User: How can a small helical protein grip a surface that mixes acidic side chains, exposed loop backbone and greasy patches? The target is TsaE, a tRNA threonylcarbamoyladenosine biosynthesis protein from Flavobacteriales, and its partner is a 65-residue minibinder.

Target: MNLNYSLKEINLASEFIISNSKTNCFLFFGPVGIGKTTLIKELCTDLGVKDLVSSPTFSIINKYKTNNDFIYHMDLFRLEKVDEITDAGIIEYLDKGKKLIIEWPEILLENFNFNCTKINMEIIDEKTRKLHLKNEFF

Starting binder: MSLVEQFDEALQKAIKTAERLVEAIRNGSSKKKIDAIATRLKYYIQSLEYFKKAIIEQARRELGQ

The predicted pose of the binder on its target:
Amino acid sequence: MNLNYSLKEINLASEFIISNSKTNCFLFFGPVGIGKTTLIKELCTDLGVKDLVSSPTFSIINKYKTNNDFIYHMDLFRLEKVDEITDAGIIEYLDKGKKLIIEWPEILLENFNFNCTKINMEIIDEKTRKLHLKNEFF
Amino acid sequence: MSLVEQFDEALQKAIKTAERLVEAIRNGSSKKKIDAIATRLKYYIQSLEYFKKAIIEQARRELGQ
């Protein structure tokens, strides 16, 4: 499922993710500078987060309160080995069905099977992004 | 971190990921594993392009352009 959107239309991209996602695990793919964190901020707002949303640092999970639950936001850019994933306790969050937003998730997909919603971001031009959404079940 | 340091970090990750991709192919790893490594490599390479453009733009401003 694909959506083209301008940076002015980031609310439509967030609505598209919410309307088409079938899992609690949101995996965000894309290069530095594409706007992953900006879209994640909008998504968190639409999910009821009122906390300040920012990209988490290495080994830190940001926890945001919603109306009825929590969202856990991770950035795996600096993780290189599966041992770092297990040491950080990330697998327990996956197994417990926590609502997760994960940037740079590829190292998880190399090593584990889990239900997820993949969100691949692509630059079309300076102001336009393409979003590809795919739900995967195991 | 400076732009040059960010470029260098992305470069080192791209090199390591490319080596892992070659190893995974040679070892006959699963399509899923190879696809994940290749996807990460693609995004590191695209990030290098982003940092390159930013470094050039910063240099132009510092030269009084």

Model: It has to cover nonpolar surface while finding partners for the polar groups it takes out of water. Every structure and outcome here is a computed prediction, with no binding measurements behind it. Each edit is made on the best binder so far, the incumbent, and compared with it.

User: Is Tyr50Met predicted to improve on the starting design?

Model: No, it is a predicted step backward. Tyr50, in the binder's second helix, rests against the target loop at Val32 and Gly33. The methionine design has no reliable pose, so its contacts are unknown, but a flexible chain may cover this loop less well than a flat ring.

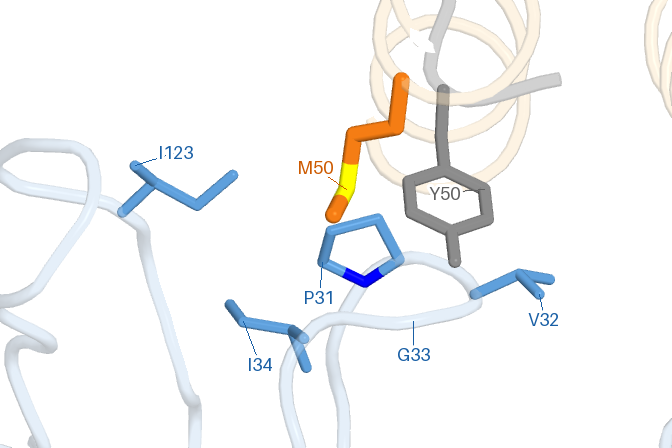
Tyr50Met near target Val32 and Gly33, with the old side chain gray, the new one orange and target residues blue. Here and below, any dashes link polar atoms that lie close in one sampled model; some don't hold up in repeat predictions, and the text doesn't count them.

User: Would Arg40Glu be preferred for engaging the target?

Model: No, the incumbent is predicted to bind far better. Arg40, in the second helix, hydrogen-bonds to the target backbone at Leu76, Phe77 and Leu79 and lies against Glu106. Glutamate cannot be placed with confidence. It has no hydrogens to offer backbone carbonyls, and target Glu106 probably repels it.

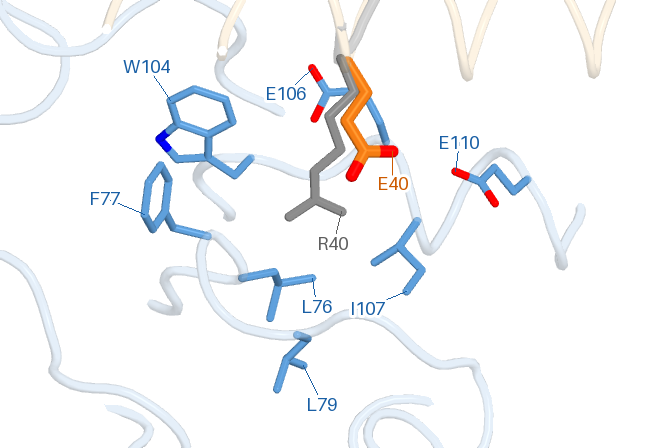
Arg40Glu laid onto the earlier design's pose, with target Leu76, Phe77, Leu79 and Glu106.

User: Determine whether predicted binding rises after Thr39His.

Model: No, it falls. Thr39, in the second helix, sits against Glu106 on a target helix. The histidine design's placement is uncertain; its ring may be too bulky for a spot that accommodates compact threonine.

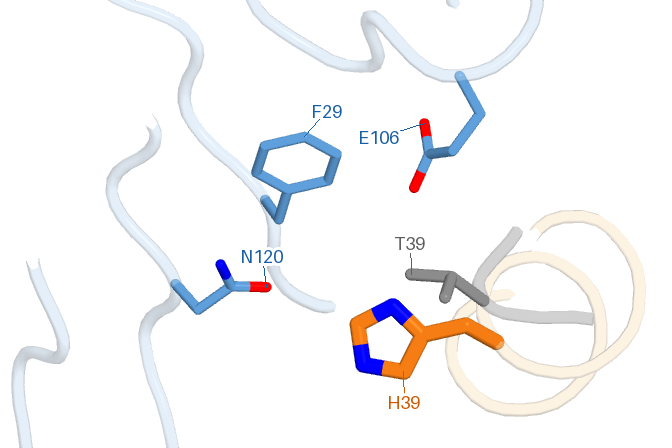
Thr39His with target Phe29, Glu106 and Asn120.

User: Would Ile37Trp be predicted to bind less well than the incumbent?

Model: Yes, much weaker binding is predicted. Ile37, also in the second helix, leans on target Glu110, whose side chain has a short hydrocarbon stem. No dependable pose emerges with tryptophan, whose large double ring plausibly cannot reproduce the fit of isoleucine.

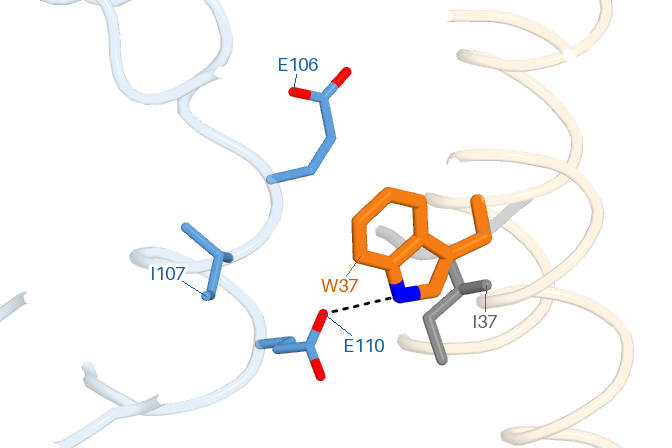
Ile37Trp with target Glu106, Ile107 and Glu110.

User: Is Arg20Val a predicted improvement?

Model: No, it is modelled as a step backward. Arg20 reaches from the binder's first helix to form a salt bridge with target Glu110. The valine design's geometry is unresolved, but a short, neutral side chain cannot make that bridge, which likely explains the loss.

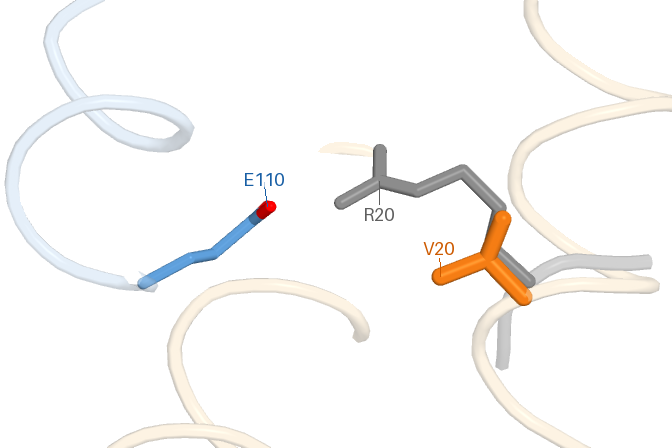
Arg20Val with target Glu110.

User: Would Ala36Gly be preferred over the incumbent?

Model: No, the incumbent is expected to bind better. Ala36, in the second helix, nestles against target Leu109 and Glu110, whereas the glycine design has no trustworthy pose. Glycine removes a methyl group and tends to loosen helices, and either effect could matter.

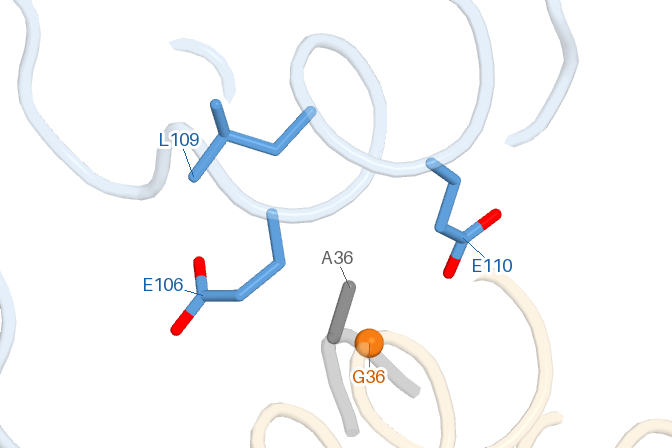
Ala36Gly with target Glu106, Leu109 and Glu110.

User: Does computed binding rise after Lys16Arg?

Model: Yes, it rises, and this design becomes the incumbent. Lys16, in the first helix, forms a salt bridge with target Glu80, and arginine keeps it. The contacts alone therefore do not explain the gain. Arginine's longer reach and flat, forked tip may meet the carboxylate at a better angle.

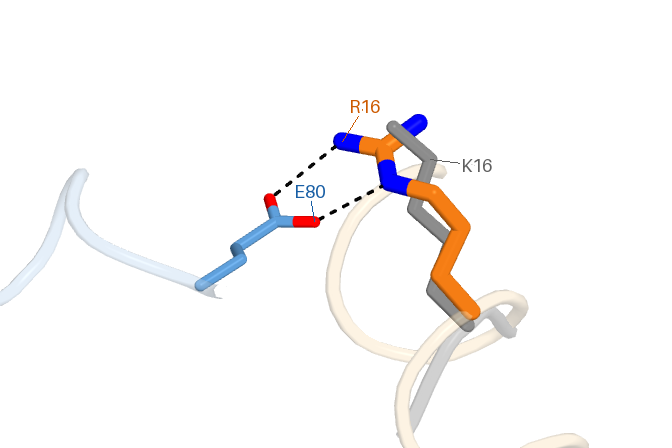
Lys16Arg with target Glu80.

User: Is weaker binding expected from Lys32Tyr?

Model: Yes, far weaker binding is expected. Lys32, early in the second helix, lies along target Leu109 and hydrogen-bonds to target Asn113 and the backbone of Phe112. The tyrosine design cannot be positioned reliably. A rigid ring probably cannot replace a flexible stem whose charged tip serves both polar partners.

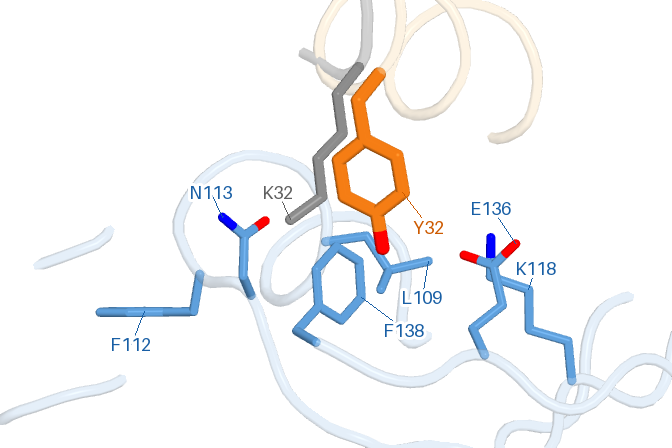
Lys32Tyr with target Leu109, Phe112 and Asn113.

User: Is Arg16Leu predicted to improve on the incumbent?

Model: No, it is a predicted step backward, so Arg16 stays. The salt bridge to target Glu80 disappears, and leucine only grazes that residue. Arginine ranks above both lysine and leucine here, suggesting that the position benefits from reach combined with positive charge.

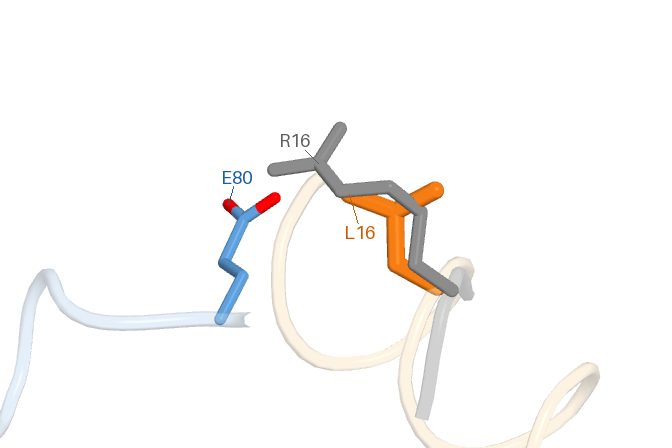
Arg16Leu with target Glu80.

User: Would Phe51Tyr be preferred for engaging the target?

Model: No; neither is predicted to bind better, and Phe51 is kept. Either ring, late in the second helix, rests on target Val32. The added hydroxyl finds no hydrogen-bonding partner on the target, so the shared ring seems to do the work.

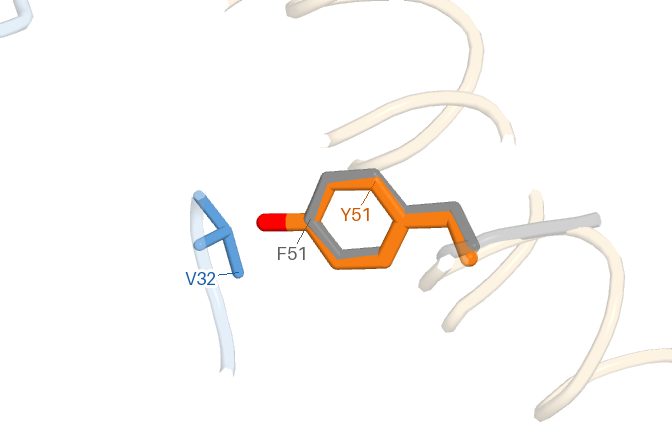
Phe51Tyr with target Val32.

User: Determine whether predicted binding rises after Thr39His, now with Arg16 in the binder.

Model: No, it falls steeply. Threonine's packing against target Glu106 gives way to glancing contacts with target Phe29, Glu106 and Asn120. Histidine loses in both backgrounds, which suggests a poor local fit: a larger side chain does not necessarily pack more closely.

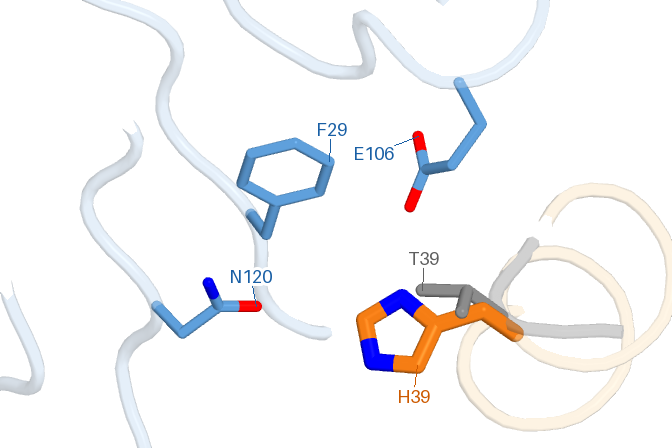
Thr39His with target Phe29, Glu106 and Asn120.

User: Would Ile37Leu be expected to bind less well?

Model: Yes, much weaker binding is predicted. Leucine scarcely reaches target Glu110, where isoleucine packs. Binder Lys32 and Ala36 also lose their packing on target Leu109, and binder Tyr43 loses its hydrogen bond to target Asn120. The two side chains differ only in where they branch, so, taken with tryptophan, this suggests that isoleucine's particular shape helps seat the helix.

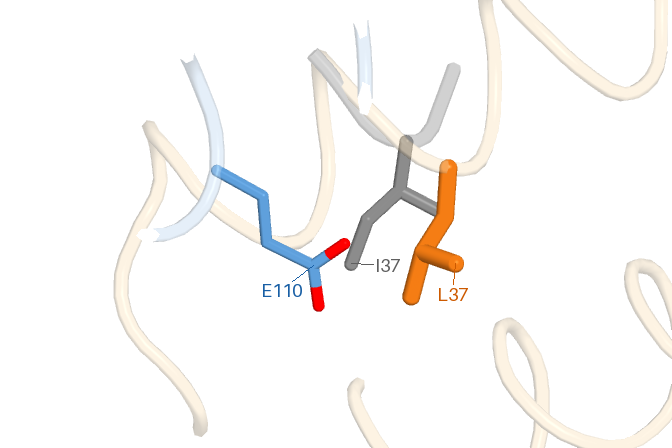
Ile37Leu with target Glu110.

User: Is Tyr50Gln a predicted improvement?

Model: No, it is modelled as a large step backward. Where tyrosine covers target Val32 and Gly33, glutamine only brushes Val32 and Ile123. Elsewhere, binder Lys13 gains a hydrogen bond to the target's Phe77 backbone but stops packing on Arg78, and binder Tyr44 loses its bond to that backbone. As with methionine, the missing ring is a likely cause.

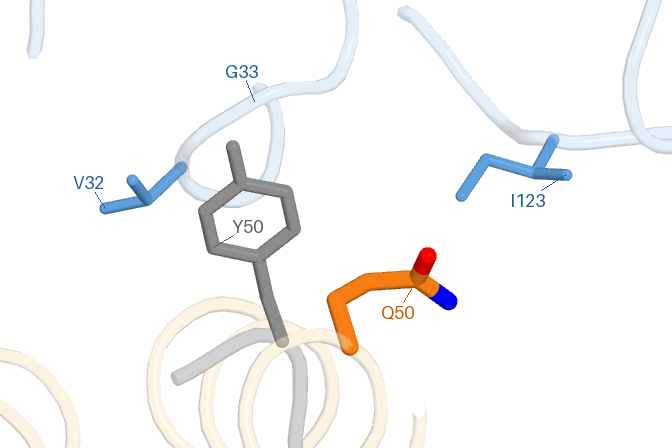
Tyr50Gln with target Val32, Gly33 and Ile123.

User: Would Arg40His be preferred over the incumbent?

Model: No, the incumbent is predicted to bind far better. Its Arg40 hydrogen-bonds to the backbone of target Leu76 and Phe77 and lies against Trp104 and Glu106. Histidine yields no clear pose. Being shorter and mostly neutral, it probably neither reaches that backbone nor complements the nearby acid.

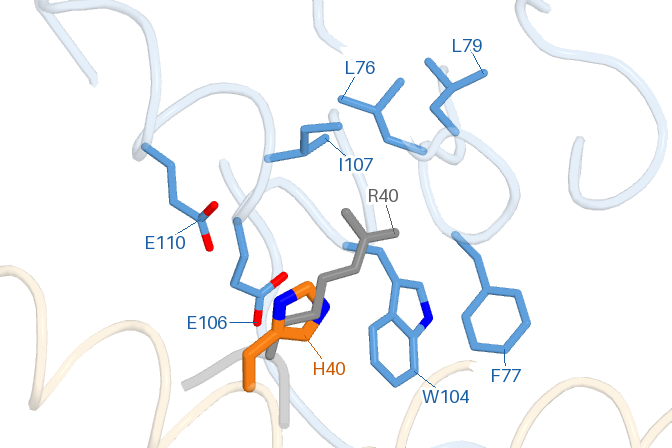
Arg40His with target Leu76, Phe77, Trp104 and Glu106.

User: Does computed binding rise when Arg40Glu is made on this incumbent?

Model: No, it again falls sharply. Arginine's backbone bonds and packing are exchanged for a design with no dependable placement. Charge reversal may contribute, but histidine also fares badly, so the likelier common cause is the loss of a long, positive hydrogen-bond donor.

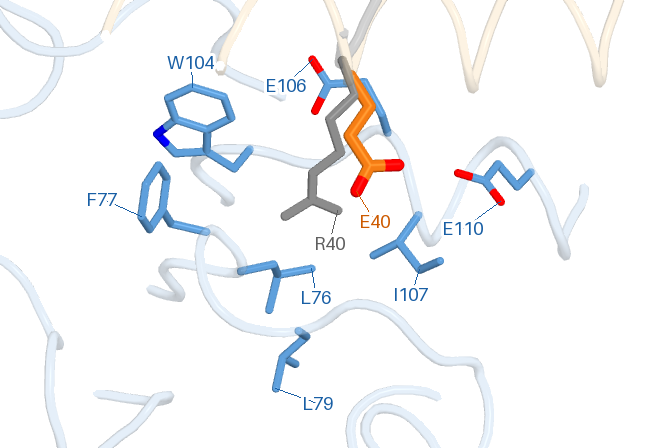
Arg40Glu laid onto the earlier design's pose, with target Leu76, Phe77, Trp104 and Glu106.

User: Is weaker binding predicted for Lys13Leu?

Model: No, far better binding is expected, and this design becomes the incumbent. Lys13, in the first helix, lies against target Phe77 and Arg78, bonds to the Arg78 backbone and forms a salt bridge with Glu80. Leucine gives up those polar links and packs against target Phe77 and Glu80, while binder Glu9 gains packing on target Arg78. Plausibly, leucine covers the aromatic ring without the cost of stripping water from a charge, and binder Arg16 is still there to pair with the acid.

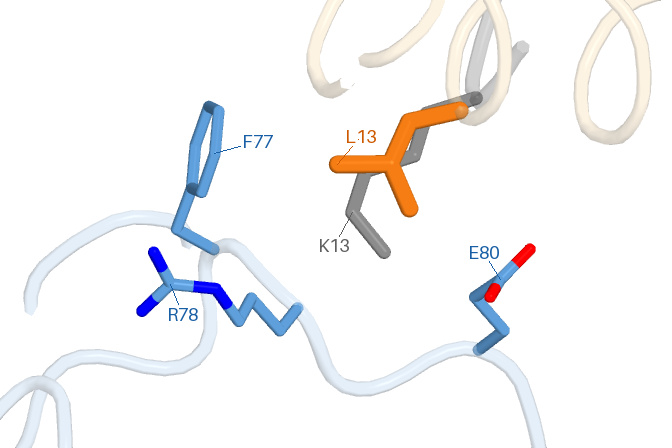
Lys13Leu with target Phe77, Arg78 and Glu80.

User: Is Tyr44Leu predicted to improve on the incumbent?

Model: Yes, it is a predicted improvement and is carried forward. Tyr44, in the second helix, contacts target Phe77 and Trp104 and hydrogen-bonds to the Phe77 backbone. Leucine keeps the packing without the bond, and binder Arg40 loses backbone bonds to target Leu76, Leu79 and Trp104. These losses do not explain a gain; perhaps the smaller side chain fits more comfortably against the two rings.

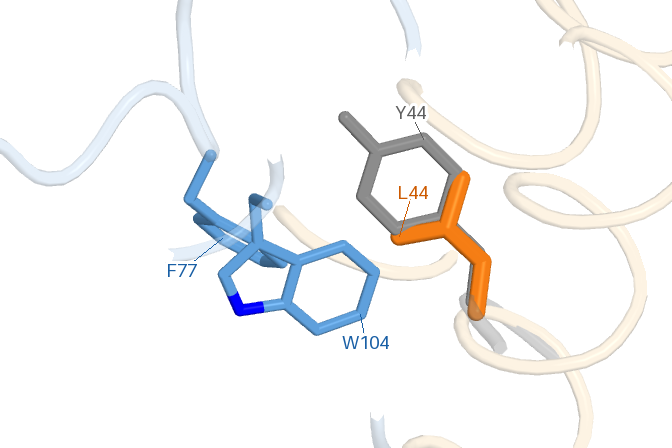
Tyr44Leu with target Phe77 and Trp104.

User: Which design ranks best overall?

Model: Lys13Leu/Lys16Arg/Tyr44Leu, which has a confidently modelled interface and is predicted to bind far better than the start.

Its sequence: MSLVEQFDEALQLAIRTAERLVEAIRNGSSKKKIDAIATRLKYLIQSLEYFKKAIIEQARRELGQ

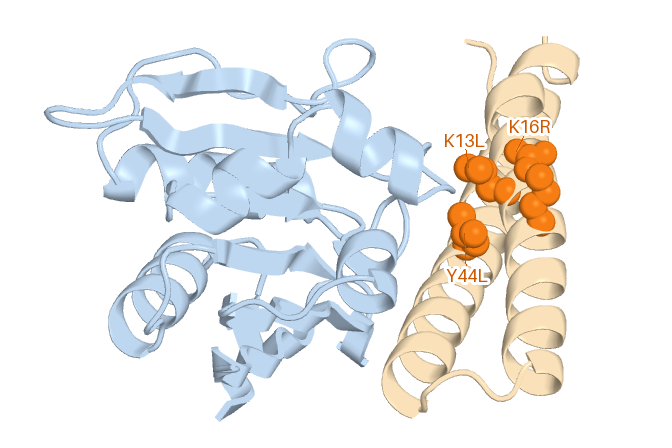
The whole complex, with the target pale blue, the binder pale orange and the Lys13Leu/Lys16Arg/Tyr44Leu side chains as orange spheres.

User: What does this target want from a binder?

Model: The predictions favor long, positive side chains at particular sites: binder Arg40 for the target's Phe77 backbone, Arg16 and Arg20 for target Glu80 and Glu110, and Lys32 for target Phe112 and Asn113. Against the ring of target Phe77 they favor leucine at binder positions 13 and 44, even at the price of polar contacts.

Along the binder's second helix, they favor the shapes of Ala36, Ile37 and Thr39, then Tyr50 over target Val32, with phenylalanine or tyrosine equally acceptable at 51. Binder Tyr43 also sits in the interface, against target Phe29 to Pro31 and Trp104, though no edit tests it.

They weigh against shortening or neutralizing the side chains at 16, 20, 32 and 40, placing an acid at 40, glycine at 36 or histidine at 39, and removing the ring at 50. Similar chemistry is no guarantee of fit, since even leucine in place of Ile37 carries a large predicted cost.